The starting design was a 94-residue minibinder directed at an RsaL-like HTH domain-containing protein.

Target sequence: MSKLPAPGKKQPKPSLGNIKAVRLARGENQMQFWSRLGVTQSGGSRYEAGRGIPQPTGILAMLYLTGAIDDAALAKAKKAAKA

Starting binder sequence: GIFYYLLNPKEPLSDKELDKLTDEALKELKEKGIELSPEEKEQFSDVFKDIYDQNQYIRKYAKSEEDYLKRKKSMLKSVETDNPKYFKLLKELA

Predicted starting complex, target first:
């Protein structure tokens, strides 16, 4: 059987339960990471501390982190949503 | 100073120890005449603690001392860009 990569090799699979580890692995501060999803820095801090992530926010985060949408698509949608 | 210790603790800090260090940082800012609103204290505390978390992550996974110093420098530059108000306060704690 092929061996799965060892933990700690900077390849965390995105999930909402490990989203802080995913952010840290990307080398991003809370403002950089969370603002792209329309979440304030302090809101992101609370989610990382274990507060429940609202389902729409969680779905958006998973679409982004899995690559279903890219930065350009996300920024465009975010801008359009504010119009 | 407090900011040096945040980045160079002798042992990893527990959550309680990090909270205490954060309170000490806020106290030192107040003693220097820098009065923060409750909202500003919360935002400063979040930035302060996340610098610790980012630094510990970089320390854990850096491939060398050179790699660590490069990534730490880049991380601090990004904090300065994205949270300039609170980064200036961190310099008062150096």
């Amino acid at each position: 059987m092929s061996k799965l990569p060892a933990p700690g090799k900077k390849q965390p699979k995105p999930s909402l339960g490990n989203i802080k580890a995913v952010r840290l692995a990307r080398g991003e501060n809370q403002m950089q990471f969370w603002s792209r999803l329309g979440v304030t820095q302090s809101g992101g801090s609370r989610y990382e501390a274990g507060r429940g992530i609202p389902q729409p926010t969680g779905i958006l985060a998973m679409l982004y982190l899995t690559g279903a949408i890219d930065d350009a698509a996300l920024a465009k949608a975010k801008k359009a949503a504010k119009a | 100073g407090i900011f040096y210790y945040l980045l160079n603790p002798k042992e990893p800090l527990s959550d309680k120890e990090l909270d205490k260090l954060t309170d000490e940082a806020l106290k030192e800012l107040k003693e220097k005449g820098i009065e923060l609103s409750p909202e500003e204290k919360e935002q400063f505390s979040d930035v302060f603690k996340d610098i610790y978390d980012q630094n510990q992550y970089i320390r854990k996974y850096a491939k060398s001392e050179e790699d660590y110093l490069k990534r730490k420098k880049s991380m601090l530059k990004s904090v300065e860009t994205d949270n300039p108000k609170y980064f200036k306060l961190l310099k008062e704690l150096a």

All structures and binding outcomes described here were computed, not measured. The binder lay against the target mainly through helix 3, where Asp50 and Asp53 formed salt bridges with target Arg23 and Lys20, Asp46 hydrogen-bonded to target Ser45, and Gln54 and Tyr57 rested against target Leu24. From helix 4, Asp82 reached target Asn29, Met31 and Gln32. Each step modified the best design so far, called the parent.

Step 1 combined Asp50Glu, Tyr61Trp, Val79Ala and Asp82Ser. Asp50 had paired with target Arg23, Tyr61 had lain against target Gly8 and Lys10, Val79 had grazed target Asn29, and Asp82 had hydrogen-bonded to target Asn29 and Gln32. The predicted effect on binding, judged against the parent, was a reduction. Glu50 kept the salt bridge, but Trp61 only brushed target Pro7, Ser82 lost target Gln32, and Gln54 left target Leu24. Any of these losses may have contributed.

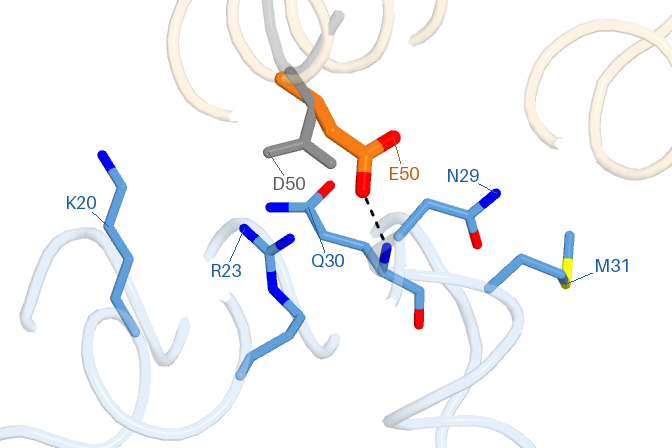
Asp50Glu near target Arg23, Asn29 and Gln30, with the old side chain gray, the new one orange and target residues blue. Dashes in these pictures mark polar contacts in a single prediction; the description keeps to bonds found in a majority of the models.

Step 2 introduced Tyr57Asp, Ser78Tyr and Asp82Ser. Tyr57 had covered target Leu24 and Ala25, while Ser78 had skimmed target Asn29 and Gln32, the hydrogen-bond partners of Asp82. The variant showed greatly reduced predicted binding and could not be placed reliably. A carboxylate facing a nonpolar patch was a plausible cause, though it was not tested alone.

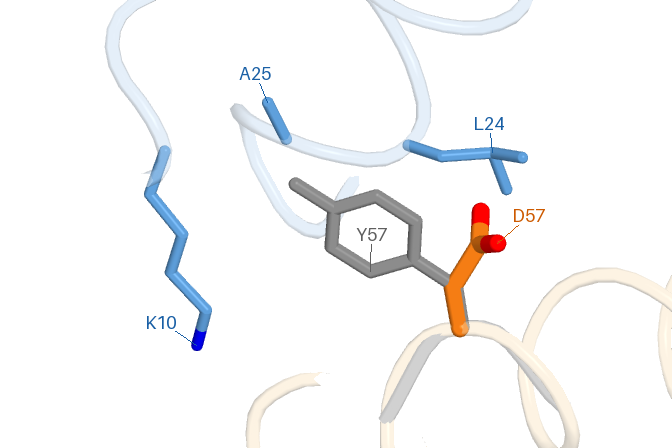
Tyr57Asp overlaid on the parent's pose, beside target Leu24 and Ala25.

Step 3 made Gln43Glu and Ile58Ala in helix 3. Gln43 had lightly touched target Gln41, and Ile58 had no consistent target contact. This pair tended to worsen modelled binding. Glu43 merely brushed target Gln41 and Ser42, and Ala58 stayed clear, so the contacts did not explain the loss.

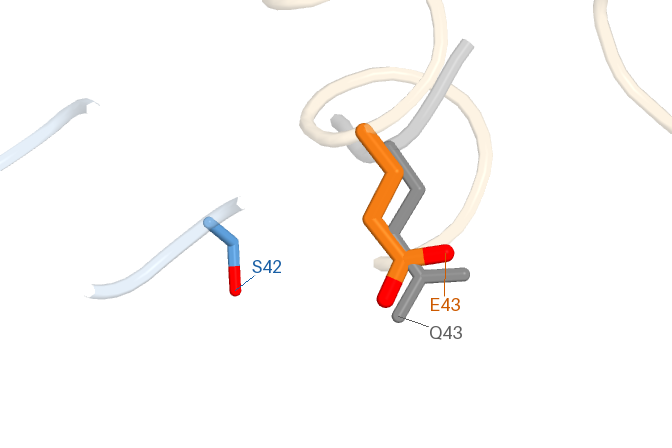
Gln43Glu beside target Ser42.

Step 4 paired Asp46Asn with Asp82Ser. Asp46 had hydrogen-bonded to target Ser45, and Asp82 to target Asn29 and Gln32. Predicted affinity after these substitutions was improved, and the variant became the parent. Asn46 kept the bond to target Ser45, while Ser82 held target Asn29 and Met31 but lost Gln32. Neutral side chains may have been cheaper to strip of water against these uncharged partners, although neither substitution could be credited separately.

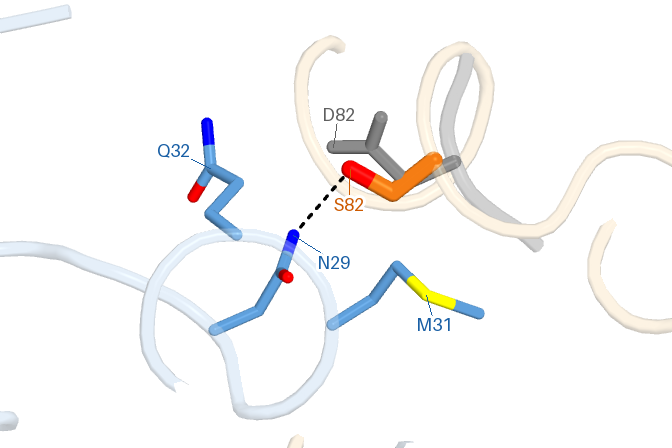
Asp82Ser with target Asn29, Met31 and Gln32.

Step 5 applied Gln43Ile, Asn46Ser, Tyr57Asp and Arg71Ser. Asn46 had bonded to target Ser45 and Tyr57 had covered target Leu24 and Ala25, whereas Gln43 and Arg71 had made only glancing contacts. The variant lost much of its predicted affinity, and no dependable binding mode emerged. It shared Tyr57Asp with step 2, which strengthened the suspicion that charge was unwelcome at that position.

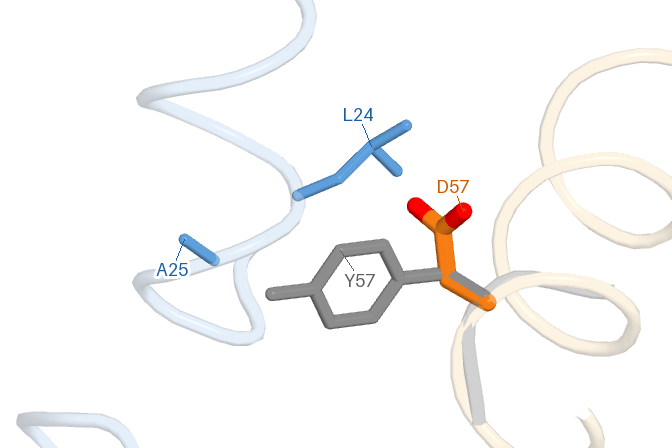
Tyr57Asp superimposed on the parent's pose, with target Leu24 and Ala25.

Step 6 lengthened the acidic side chains of helix 3 that paired with target Arg23 and Lys20, through Asp50Glu and Asp53Glu. Together they appeared to impair computed binding severely, leaving the binder's placement uncertain. Because charge was conserved, the salt bridges may have depended on the shorter reach of aspartate. Glu50 had still paired with target Arg23 in step 1, however, so it did not always prevent docking.

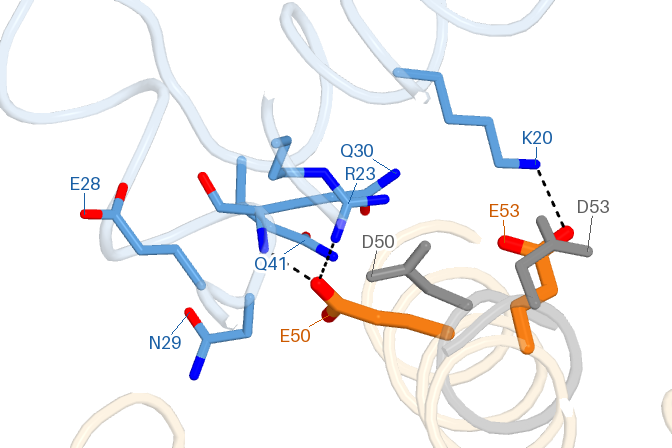
Asp50Glu and Asp53Glu near target Lys20, Arg23 and Gln30.

Step 7 comprised Glu42Asp, Asp50Ala, Ser74Glu and Ser82Ala. Glu42 and Asp50 had formed salt bridges with target Arg46 and Arg23, Ser82 had bonded to target Asn29, and Ser74 had no regular partner. The predicted effect, relative to the parent, was a large reduction in binding. No trustworthy complex was obtained. Alanine can supply neither a salt bridge nor a side-chain hydrogen bond, making positions 50 and 82 likely contributors.

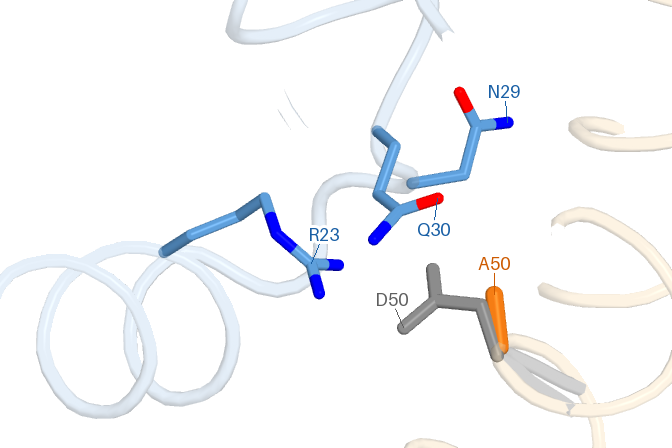
Asp50Ala overlaid on the parent's pose, near target Arg23, Asn29 and Gln30.

Step 8 brought together Glu42Gln, Asn46His, Asp50Trp and Asn83Met. Glu42, Asn46 and Asp50 had engaged target Arg46, Ser45 and Arg23, respectively, and the loop residue Asn83 had grazed target Met31. The variant showed far weaker predicted binding, with no well-defined orientation. Removing the acidic partners of both arginines probably hurt, as may the bulk of tryptophan in a polar site.

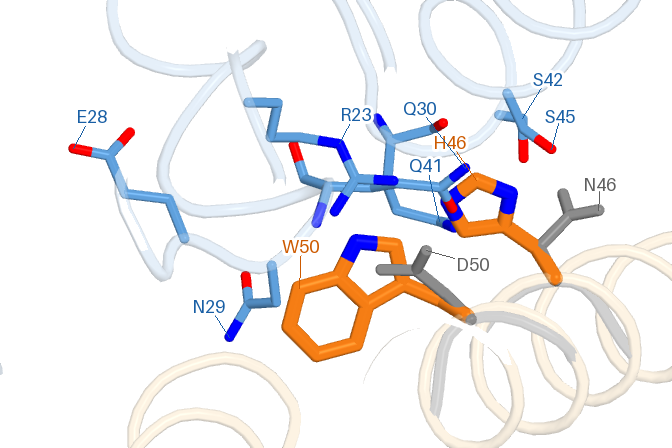
Asp50Trp and Asn46His mapped onto the parent's pose, with target Arg23, Gln30 and Ser45.

Step 9 tested Glu42Tyr, Asn46Met, Asp50Leu and Tyr57Leu. The first three positions had made polar contacts with target Arg46, Ser45 and Arg23, and Tyr57 had rested on target Leu24 and Ala25. This set worsened modelled binding sharply, and the binder found no convincing position. A largely hydrophobic face on helix 3 presumably left the target's charged and polar groups unsatisfied.

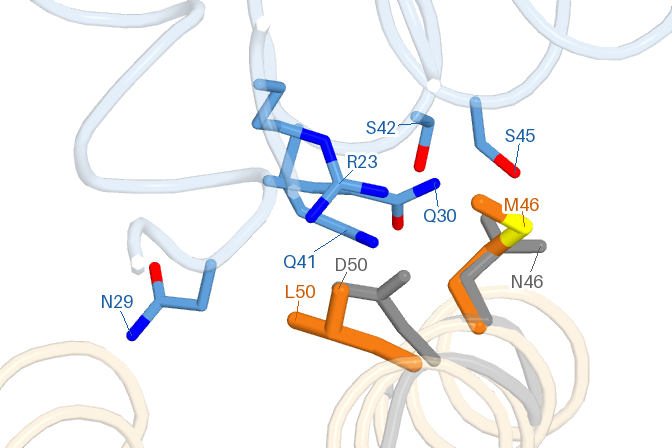
Asp50Leu and Asn46Met overlaid on the parent's pose, with target Arg23, Gln41 and Ser45.

Step 10 joined Asp50Glu to Tyr57Leu, altering the partner of target Arg23 and the ring over target Leu24 and Ala25. Expected affinity afterwards was greatly reduced. The complex was too uncertain for contacts to be read. Both substitutions had appeared in earlier unfavorable variants, and their separate costs remained unresolved.

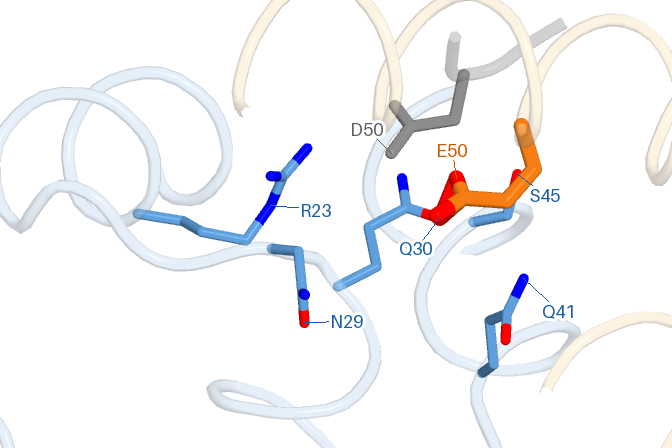
Asp50Glu with target Arg23, Asn29 and Gln30.

Step 11 changed helix 4 and the following loop with Ser78Ile, Ser82Gln and Asn83Asp. Both serines had hydrogen-bonded to target Asn29, Ser78 through a backbone bond, and Asn83 had brushed target Met31. The variant lost a great deal of predicted affinity. Yet Ile78 met target Met1, Lys3 and Gln32, and Gln82 kept target Asn29 and Met31 while adding Met1. The lost backbone bond may have mattered, but the contacts did not account for so large a decline.

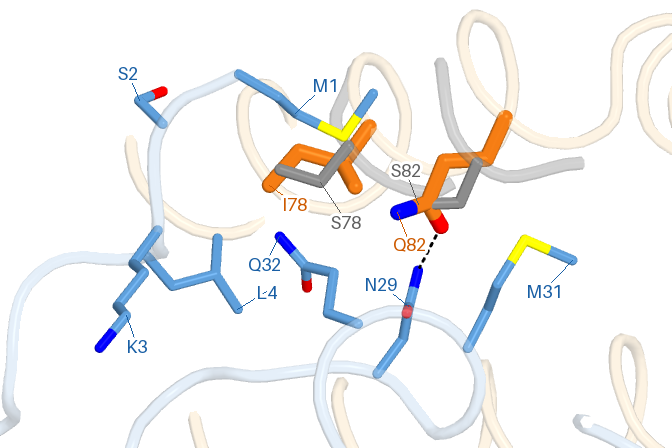
Ser82Gln and Ser78Ile among target Met1, Lys3, Asn29, Met31 and Gln32.

Step 12 made Asn46His and Val79Pro, at residues that had bonded to target Ser45 and grazed target Asn29, respectively. The pair appeared to impair computed binding heavily, and no reliable arrangement was found. Proline lacks the backbone NH that a helix relies on and may have distorted helix 4, while histidine may have fitted poorly beside target Ser45.

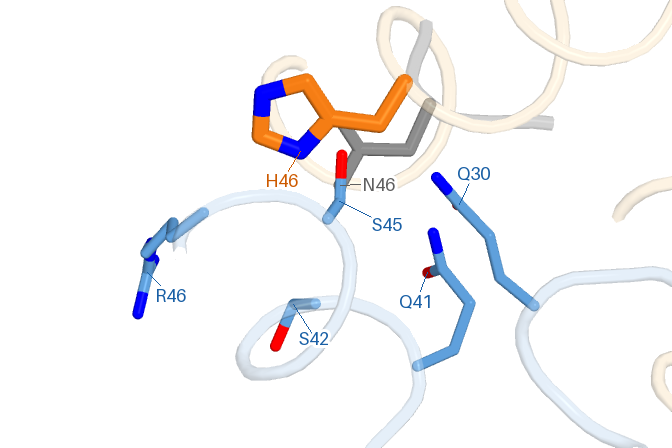
Asn46His near target Gln41, Ser45 and Arg46.

Step 13 restored the original aspartates with Asn46Asp and Ser82Asp, and added Val79Phe and Asn83Ser. Asn46 and Ser82 had bonded to target Ser45 and Asn29, while Val79 and Asn83 had only skimmed target Asn29 and Met31. The predicted effect on binding was roughly neutral, and the parent was retained. Asp46 bonded to target Gln41 and Ser45, Asp82 regained target Gln32, and Phe79 settled against target Asn29, but Ser83 had no lasting contact. Since the reversions undid the favorable step 4, the other substitutions may have compensated.

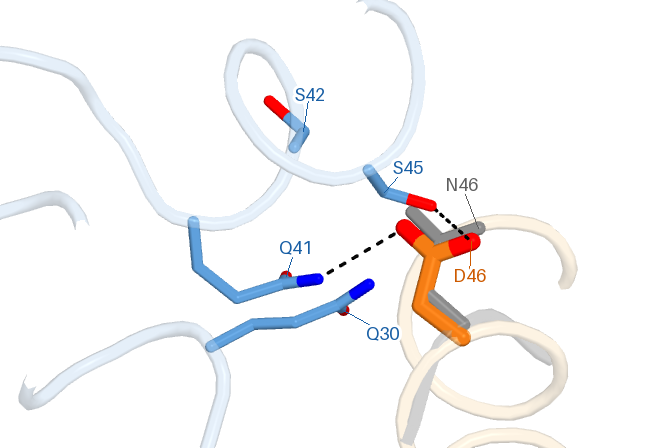
Asn46Asp with target Gln30, Gln41 and Ser45.

Step 14 introduced Val47Leu, Ser78Asn and Asn83Gln. Val47 and Asn83 had made marginal contact with target Gln41 and Met31, and Ser78 had a backbone hydrogen bond with target Asn29. The variant showed improved predicted binding and became the parent. Asn78 kept that bond and also lay against target Gln32, Gln83 leaned on target Met31, and Leu47 remained peripheral. The binder shifted, bringing Gln43 and Asn46 into hydrogen bonds with target Gln41. Slightly longer polar side chains may have closed gaps, though no single substitution was isolated.

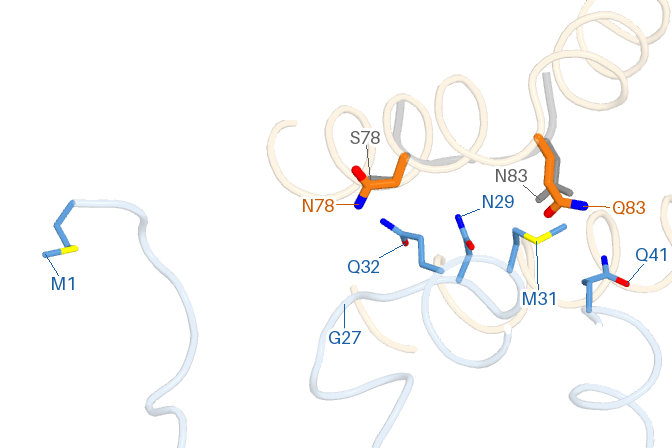
Ser78Asn and Asn83Gln with target Asn29, Met31, Gln32 and Gln41.

Step 15 combined Tyr61Leu, Ser64Glu and Ser82His. In this parent, Tyr61 and Ser64 had no persistent target contact, whereas Ser82 bonded to target Asn29 and touched Met31. The combination worsened modelled binding greatly. His82 lay against target Met31 and Gln32 without the bond to Asn29, and binder Asn78 lost its contact with target Gln32. With Leu61 and Glu64 still off the interface, the bulkier residue at 82 was the likeliest cause.

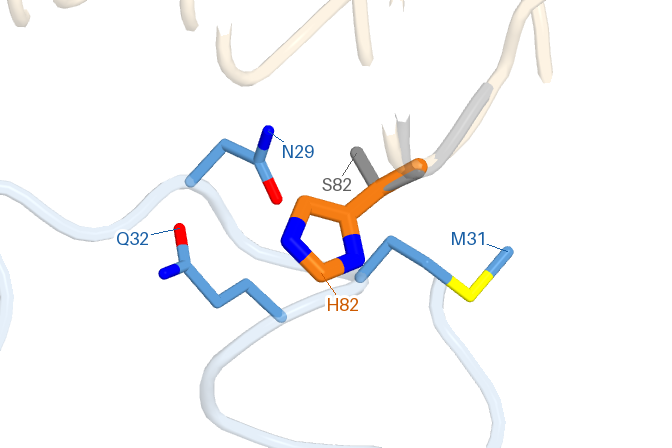
Ser82His beside target Asn29, Met31 and Gln32.

Step 16 applied Gln43Glu, Gln54Asn, Tyr57Thr and Val79Phe. Gln43 had a backbone hydrogen bond with target Gln41, Gln54 had touched target Leu24 and Asn29, Tyr57 had covered target Leu24 and Ala25, and Val79 had grazed target Asn29. Predicted affinity after these substitutions was improved, and all were kept. Glu43 preserved the backbone bond, Asn54 and Thr57 both met target Leu24, and Phe79 rested on target Asn29. As the binder shifted, Asp50 gained a hydrogen bond to the backbone of target Gln30 and moved clear of the like charge on target Glu48. The smaller residues at 54 and 57 may have let helix 3 seat better, but the gain belonged to the whole set.

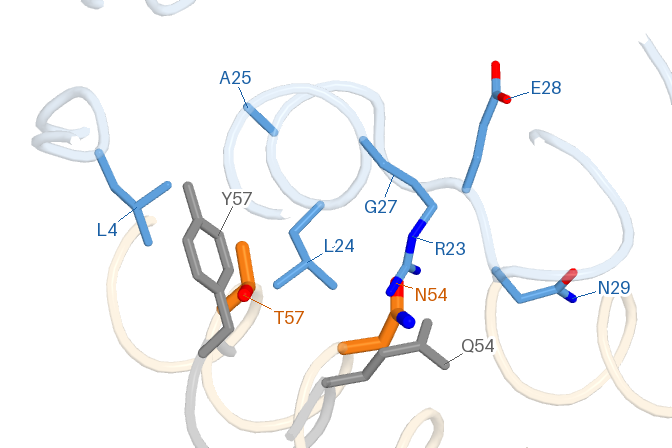
Gln54Asn and Tyr57Thr near target Leu24, Ala25 and Asn29.

The step 16 variant was the best design overall, with a confidently modelled interface and far better predicted binding than the start. It carried the substitutions of steps 4, 14 and 16.

Final binder sequence: GIFYYLLNPKEPLSDKELDKLTDEALKELKEKGIELSPEEKEEFSNLFKDIYDNNQTIRKYAKSEEDYLKRKKSMLKNFETSQPKYFKLLKELA

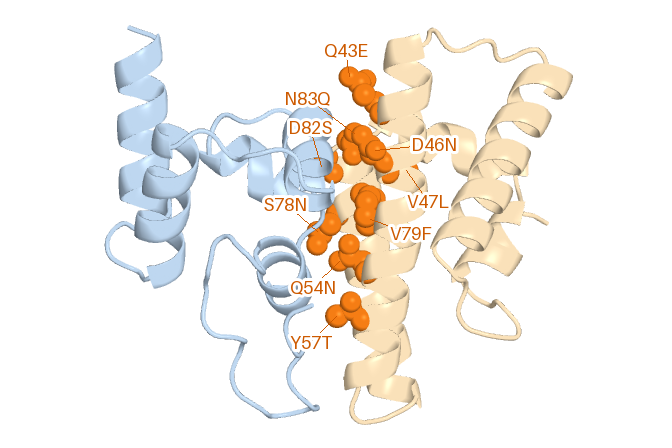
The whole final complex, with the target pale blue, the binder pale orange and side chains that differ from the start as orange spheres.

The predictions favored a binder that answered the target's basic residues with acids along helix 3: Glu42 for target Arg46, Asp50 for target Arg23 and Asp53 for target Lys20. Among these sat a small hydrogen-bonding residue, Asn46, facing target Gln41 and Ser45, and beyond them the compact, uncharged Asn54 and Thr57 covered target Leu24. On helix 4 and its loop, the preferred set was Asn78 against target Gln32, an aromatic Phe79 against target Asn29, a small Ser82 bonded to that same asparagine, and Gln83 reaching target Met31 and Gln41.

The predictions disfavored every variant that replaced Asp50, even with glutamate, or altered Glu42 or Asp53. They also went against variants with aspartate or leucine at 57, large hydrophobic residues at 78, proline at 79, or alanine, glutamine or histidine at 82. Because substitutions were always made in groups, these preferences remained inferences about individual positions.